Interviewer: How does a helical minibinder grip a site made of hydrophobic and aromatic strand residues, a loop rich in proline and glycine, and a few scattered charges? That is the problem posed by a transporter from Brevibacillus, or possibly one domain of it.

The target sequence is MAYNFPPGPPGGGNFPGPPPGPPPSTIPFRGFQQQRFSSFRPCLFRNTFVWLRNGNQFWFYPVFVVPGGASGYRWTGNRWRFYALEIRRVEHFACF

The starting binder, 94 residues long, is ERRRNALFRLLKKLLKKLDRLANERGVKGSPNARTMRAHIKALIKVLKSSAAEAAEEEEDFDDDDDDDDDDDDDDEYDEFYARQLALIKRALAA

Folding the sequences together gives this model.
Amino acid sequence: MAYNFPPGPPGGGNFPGPPPGPPPSTIPFRGFQQQRFSSFRPCLFRNTFVWLRNGNQFWFYPVFVVPGGASGYRWTGNRWRFYALEIRRVEHFACF
Amino acid sequence: ERRRNALFRLLKKLLKKLDRLANERGVKGSPNARTMRAHIKALIKVLKSSAAEAAEEEEDFDDDDDDDDDDDDDDEYDEFYARQLALIKRALAA
Repeated sequence: MAYNFPPGPPGGGNFPGPPPGPPPSTIPFRGFQQQRFSSFRPCLFRNTFVWLRNGNQFWFYPVFVVPGGASGYRWTGNRWRFYALEIRRVEHFACF
Repeated sequence: ERRRNALFRLLKKLLKKLDRLANERGVKGSPNARTMRAHIKALIKVLKSSAAEAAEEEEDFDDDDDDDDDDDDDDEYDEFYARQLALIKRALAA
């Protein structure tokens, strides 16, 4: 599989919004810790599945990434909602 | 913790720069400016609440905070700042 830099904003003059459609319907297999990045940067503008340390799990779409967290959108089951997330609360995440 | 303090200062700088650029371009109330402001503020809020140390919690630092020059030591954050500033400028150009 090719390793590419994350895609930029969708072009156009608008701030990147949530993805146009729902995330994948299949919850990904949570490989064993090999992808402990120190930030969400590799997942910028990508569907990212997040496992929180408290056991919650959800799809997230980061659009604004900082070294300790990210802001973007969380899938609620029927729509994307604005959400900010700190990486210290994350057990594991993987993006596609 | 030290990284968090530097990150808080950086985010506050970004927020201030966003407001200044939006005002210069006459788009301070635009949807793009408001959305970016919300993202930055949400990150600040999340990072503060996880500290659980709302000690000096009041952050009405007038703008004189200046944040000083200390931030210049972290090249990693300087590069991050430049990238975020470029994203802000792109969003405001719309």

Designer: Every structure and binding effect here is computed rather than measured, so however plausible, each remains a prediction. Each variant is compared with the parent sequence, meaning the best design up to that point.

Interviewer: Could L43→G, in the binder's second helix, weaken the interaction?

Designer: Unlikely; it is predicted to strengthen it. L43 lies against the target's F64, V66, A70 and S71, whereas glycine only grazes F64 and V66. The binder shifts, bringing its N32, T35 and M36 against target P16 while giving up some contacts, including that between binder L7 and target V66. Perhaps removing the side chain lets the helix settle more favorably. G43 enters the parent sequence.

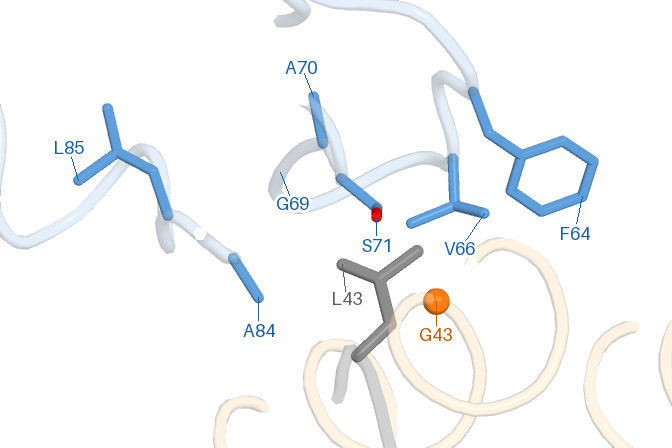
L43→G near target F64, V66, A70 and S71, with the old side chain gray, the new one orange and target residues blue. The close-ups each come from a single predicted structure, whose polar contacts are dashed; the discussion ignores those that don't recur across predictions.

Interviewer: If T35→M in the second helix and F80→Y in the third were made together, would binding suffer?

Designer: No, it is expected to hold steady. Methionine keeps threonine's contact with target P16 and also reaches G17. Tyrosine trades phenylalanine's contacts with target V66 and P67 for a hydrogen bond to the V65 backbone, while binder Q84 loses its own bond there. Neither swap is kept.

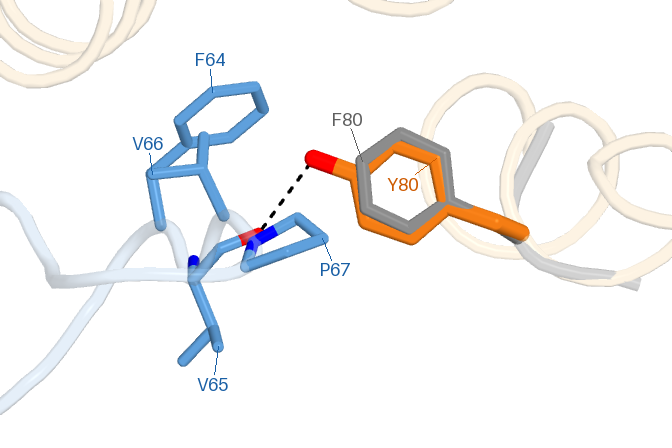
F80→Y beside target F64, V65, V66 and P67.

Interviewer: Does the I40→Y variant retain, exceed or fall short of the parent's binding?

Designer: It falls far short in the prediction. I40, in the second helix, rests against target F64, and with tyrosine no reliable bound arrangement emerges. A large ring with a polar tip may not fit where the compact isoleucine does. I40 stays.

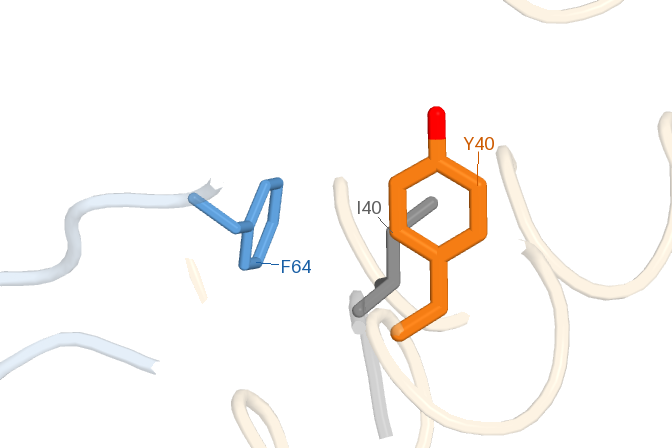
I40→Y next to target F64.

Interviewer: Is R90→E, in the third helix, predicted to give the better binder?

Designer: No, a comparable one. Arginine touches target P9 and F15, and glutamate keeps only F15. Since reversing the charge matters so little, the contact probably relies on the side chain's hydrocarbon portion. The parent is unchanged.

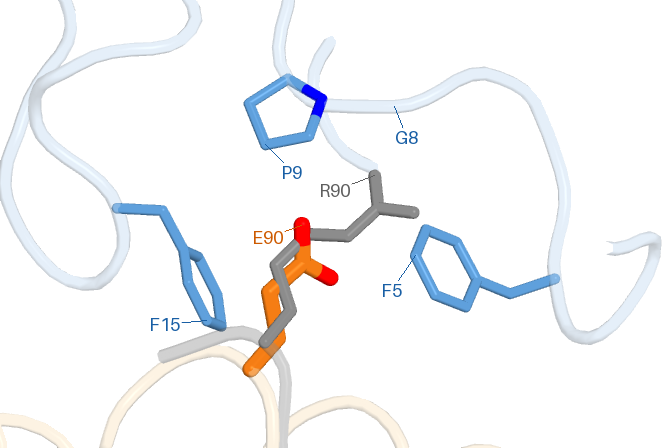
R90→E among target F5, G8, P9 and F15.

Interviewer: Could N32→D in the second helix, with E79→M in the third, weaken the interaction?

Designer: Yes, it likely weakens it greatly. Aspartate leaves asparagine's place against target P16 for G13, N14 and F15, hydrogen bonding to the backbone of the latter two. Methionine loses glutamate's salt bridge to target R41. The binder also shifts, pulling its M36 off target P16 and F64. The new hydrogen bonds evidently don't compensate, but neither swap can be blamed separately. Both are dropped.

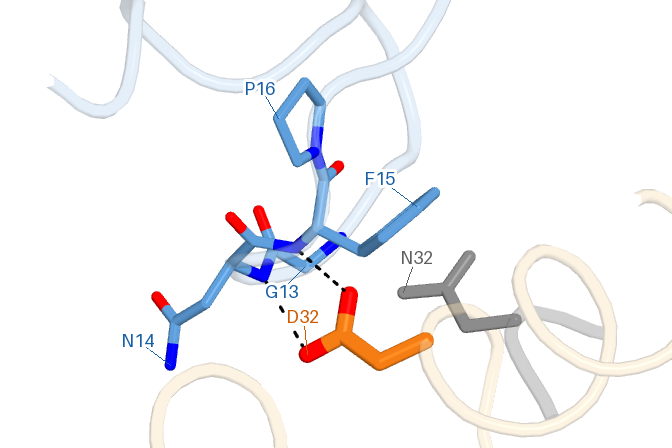
N32→D beside target G13, N14, F15 and P16.

Interviewer: If F80→Y were made alone, would binding suffer?

Designer: No, predicted binding holds steady. Tyrosine touches target V65 and P67, where phenylalanine touches V66 and P67. It again bonds to the V65 backbone as binder Q84 lets go, which looks like an even exchange. The parent keeps F80.

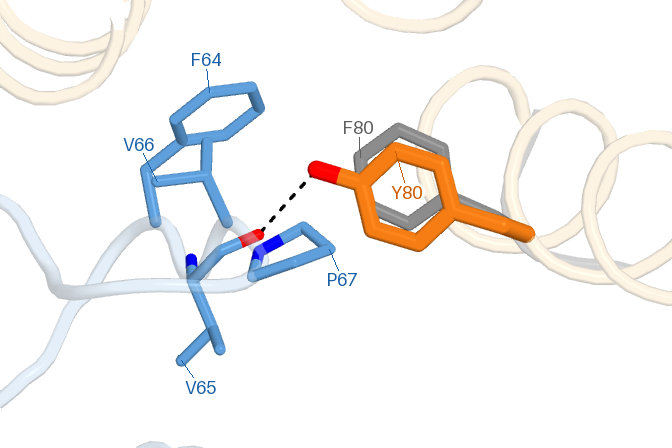
F80→Y with target V65, V66 and P67.

Interviewer: Does R90→Y retain, exceed or fall short of the parent's binding?

Designer: It is expected to retain it. The ring meets target P9 and F15 just as arginine does, though binder Q84 loses its bond to the target backbone. Positive, negative and aromatic side chains all serve here, suggesting an undemanding position. R90 remains.

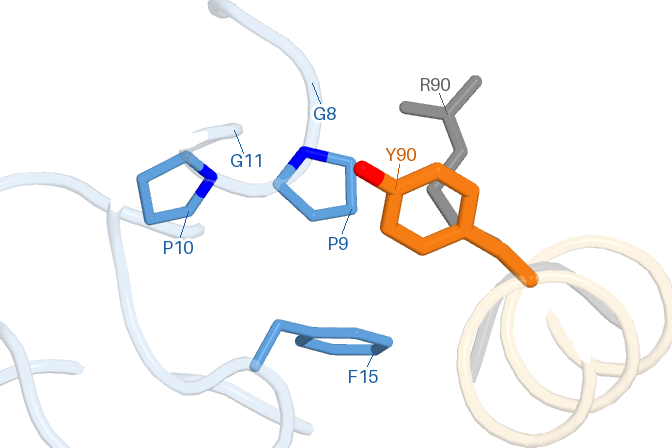
R90→Y near target G8, P9, P10 and F15.

Interviewer: Is the Q84→I variant predicted to be the better binder?

Designer: No, it comes out comparable. Both side chains lie against target F64 from the third helix, but isoleucine cannot make glutamine's hydrogen bond to the V65 backbone. That bond appears dispensable. The swap is not adopted.

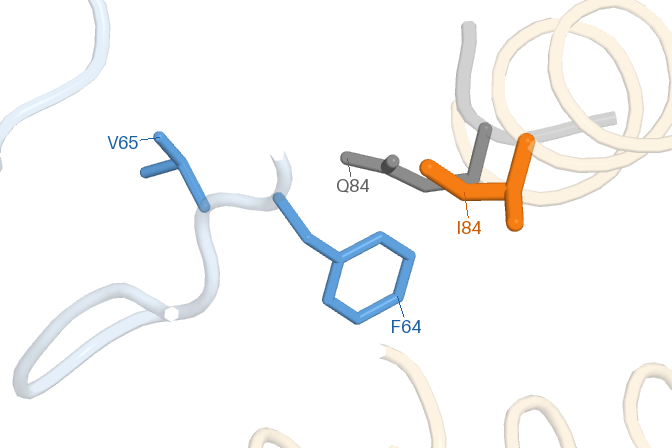
Q84→I beside target F64 and V65.

Interviewer: Could M36→K, in the second helix, weaken the interaction?

Designer: Yes, the predicted loss is large. Methionine spans target P16 and F64, and with lysine the complex has no dependable placement. Both side chains are long and flexible, so the likely trouble is burying a charge between nonpolar rings. M36 stays.

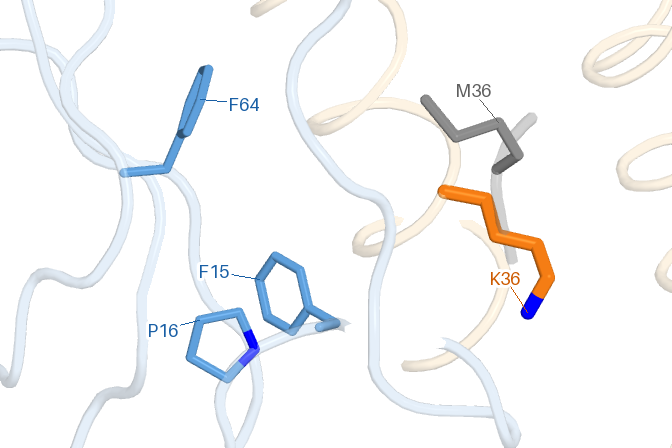
M36→K among target F15, P16 and F64.

Interviewer: If L7→Y were made in the first helix, would binding suffer?

Designer: No, predicted binding actually improves. Tyrosine touches target P67, as leucine does, and binder L47 now reaches that proline too. Aromatic rings often stack well against proline, which may explain the gain. Y7 joins G43 in the parent sequence.

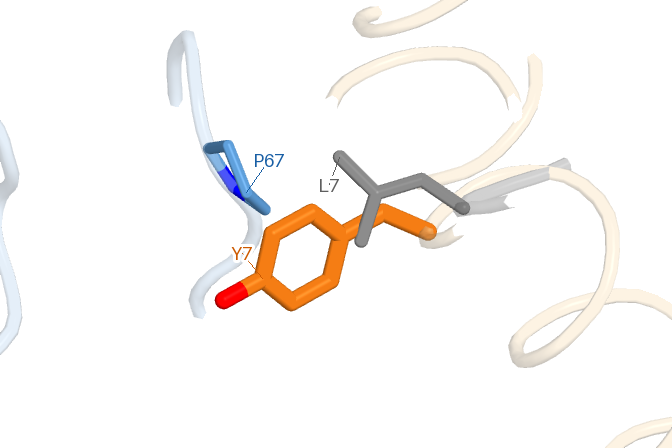
L7→Y against target P67.

Interviewer: Does S50→R, in the second helix, retain, exceed or fall short of this parent's binding?

Designer: It retains it, by prediction. Serine only brushes target G68, and arginine only brushes target R88. Neither engages enough, it seems, to matter, so S50 remains.

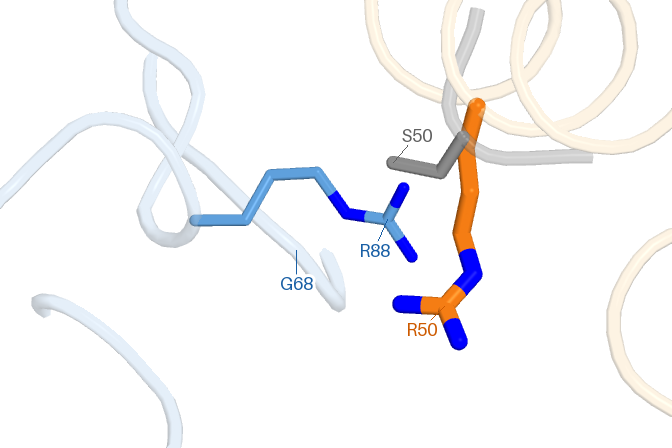
S50→R near target G68 and R88.

Interviewer: Is V46→I, in the same helix, predicted to give the better binder?

Designer: No, a comparable one. Valine contacts target V66, G69 and E86. Isoleucine adds G68 and A70, but binder L47 loses P67, so the gain and loss may cancel. V46 stays.

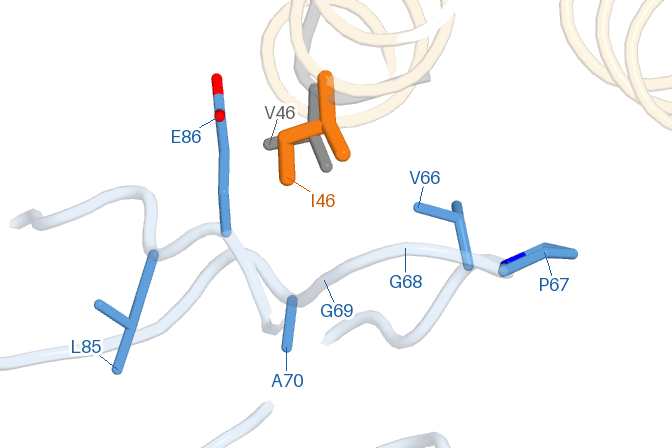
V46→I among target V66, G68, G69, A70 and E86.

Interviewer: Could D60→E, in a binder loop, weaken the interaction?

Designer: Unlikely; predicted binding stays similar. Neither acid has a lasting contact with the target. Binder E79 loses its salt bridge to target R41 without evident cost, suggesting that this pairing is not essential. The swap is set aside.

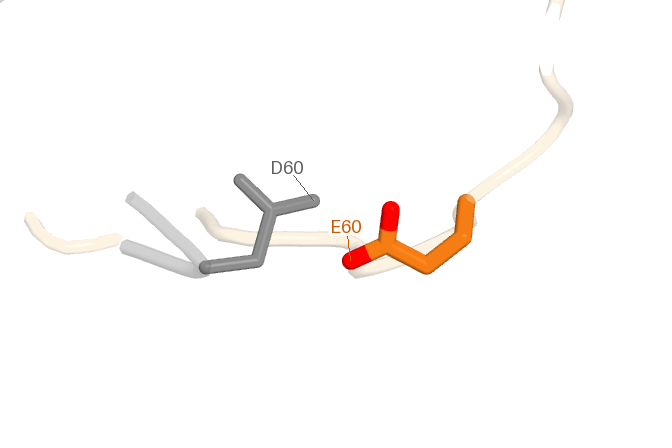
D60→E with the old binder laid onto the new pose and no target residue close enough to draw.

Interviewer: If T35→Q and S50→N were made together, would binding suffer?

Designer: No, it should hold steady in the model. Glutamine keeps threonine's contact with target P16. Asparagine goes beyond serine's glancing touch on target G68 to hydrogen bond with R88, as does the backbone of binder S49. Such bonds may gain little when water can serve equally well. Neither swap is kept.

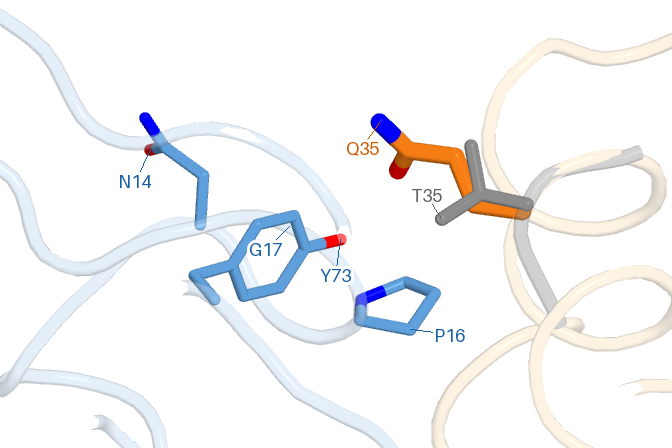
T35→Q near target N14, P16, G17 and Y73.

Interviewer: Does T35→N, together with D75→K in the third helix, retain, exceed or fall short of the parent's binding?

Designer: It is predicted to exceed it. Where threonine rests on target P16, asparagine only skims N14, F15 and P16. Binder N32 moves from P16 to N14 and F15, bonding to the F15 backbone, while binder H39 and A91 also lose their links to P16. Position 75 has no steady target contact either way, though lysine there offsets some charge in a very acidic stretch. Either the rearranged loop contacts or that charge change could help, so the credit stays with the pair. Both enter the parent sequence.

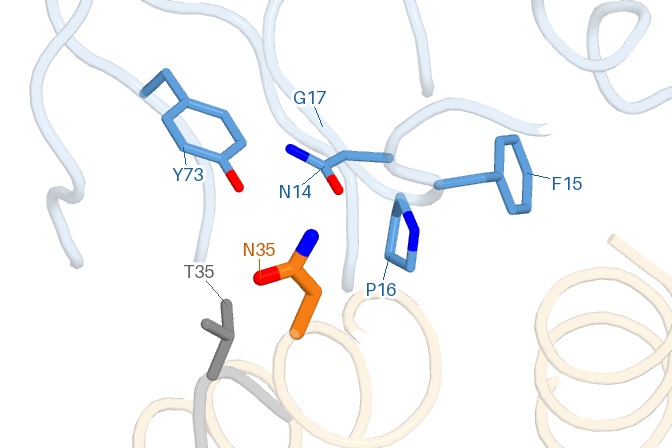
T35→N beside target N14, F15, P16 and Y73.

Interviewer: Is Y81→T, in the third helix, predicted to give the better binder?

Designer: No, it is predicted to be far worse. Tyrosine has no steady target contact, and threonine merely grazes target R41. Yet binder N32 slips from target N14 and F15 back to P16. The ring may support the binder's own fold, which a small, branched residue less suited to helices could disturb. Y81 stays.

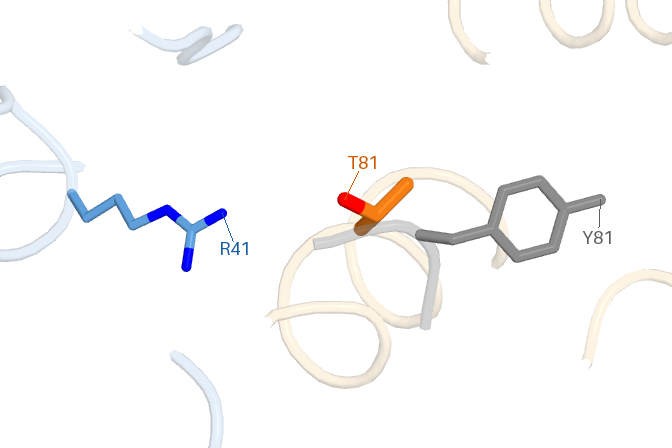
Y81→T near target R41.

Interviewer: Could A38→N, in the second helix, weaken the interaction?

Designer: Yes, it likely weakens it. Both residues touch target F82, but binder N32 again trades N14 and F15 for P16. A larger, polar amide probably suits that aromatic face less well than alanine's methyl group. The parent keeps A38.

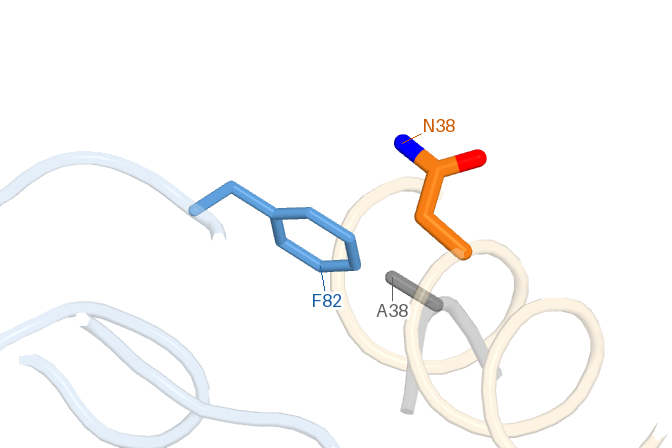
A38→N against target F82.

Interviewer: If S50→R were combined with I88→L in the binder's third helix, would binding suffer?

Designer: Yes, it is expected to suffer. Serine grazes target R88 in this parent, whereas arginine lies against G68. Binder position 88 has no steady target contact with either residue. Elsewhere, binder N32 shifts toward target P16, and binder E79 loses target M1. S50→R is neutral on an earlier parent, which casts suspicion on I88→L without proving anything. Both are dropped.

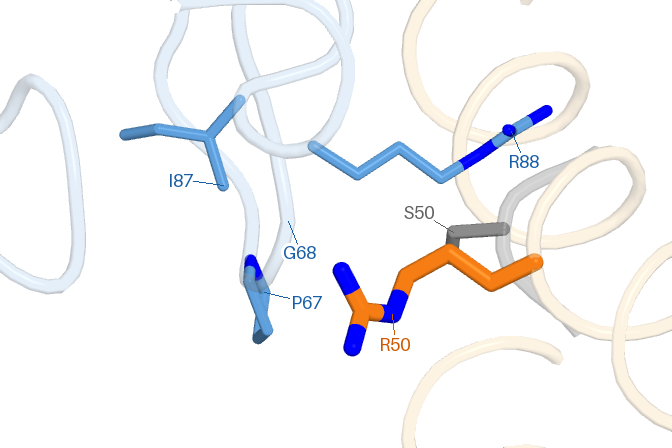
S50→R near target P67, G68, I87 and R88.

Interviewer: Does I88→L alone retain, exceed or fall short of the parent's binding?

Designer: It falls short in the prediction, so it could account for the pair's loss. Neither isomer holds a target contact. Binder L14 gains target F64, but binder E79, F80 and R90 lose M1, P67 and F5 respectively. The changed shape may nudge the third helix, though the contacts don't establish a cause. I88 stays.

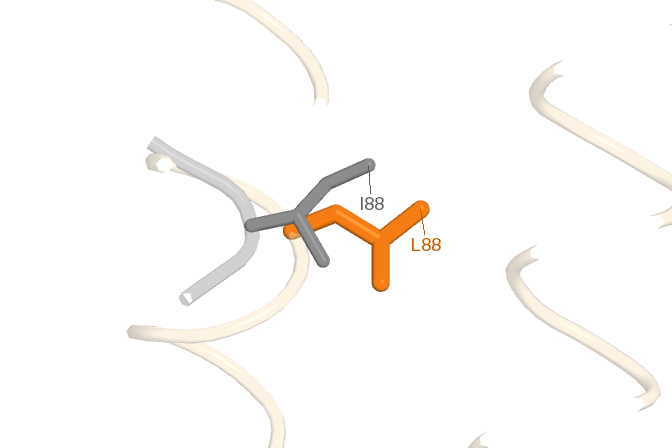
I88→L in the binder, with no target residue close enough to draw.

Interviewer: Which design is best overall?

Designer: The one carrying L7→Y, T35→N, L43→G and D75→K. Its predicted binding is far better than the starting design's, and its interface is modelled with confidence.

Its sequence is ERRRNAYFRLLKKLLKKLDRLANERGVKGSPNARNMRAHIKAGIKVLKSSAAEAAEEEEDFDDDDDDDDDDDDDKEYDEFYARQLALIKRALAA

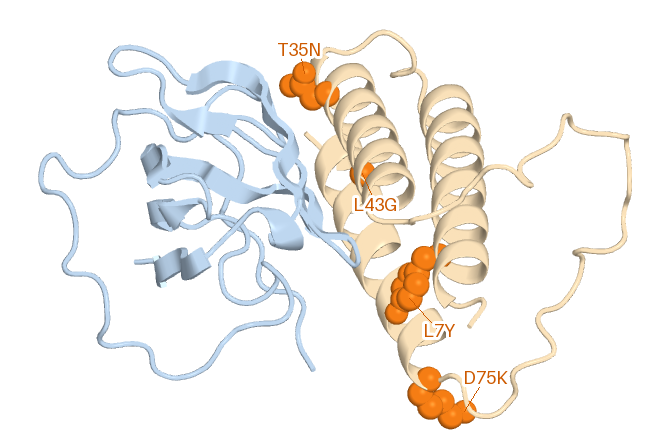
The whole final complex, with the target pale blue, the binder pale orange and the side chains that differ from the start as orange spheres.

Interviewer: So what does this target want from a binder?

Designer: The predictions favor nonpolar cover for target F64, supplied by binder L11, M36, I40 and L87, with methionine preferred to lysine at 36 and isoleucine to tyrosine at 40. They favor glycine over leucine at binder position 43, a small side chain at 38 against target F82, and aromatic rings at 7 and 80 beside target P67.

In the modelled complex, binder H39 hydrogen bonds to target S71 and Y73, and N32 to the F15 backbone, while L87, R90 and A91 gather around the F15 ring. The predictions favor N35 and K75 as a pair, and tolerate the alternatives tried at binder positions 46, 60, 84 and 90.

They argue against placing charge or polar bulk on the hydrophobic center, combining N32→D with E79→M, or counting on extra hydrogen bonds alone. They also favor keeping binder Y81 and I88, which appear to matter without steadily touching the target.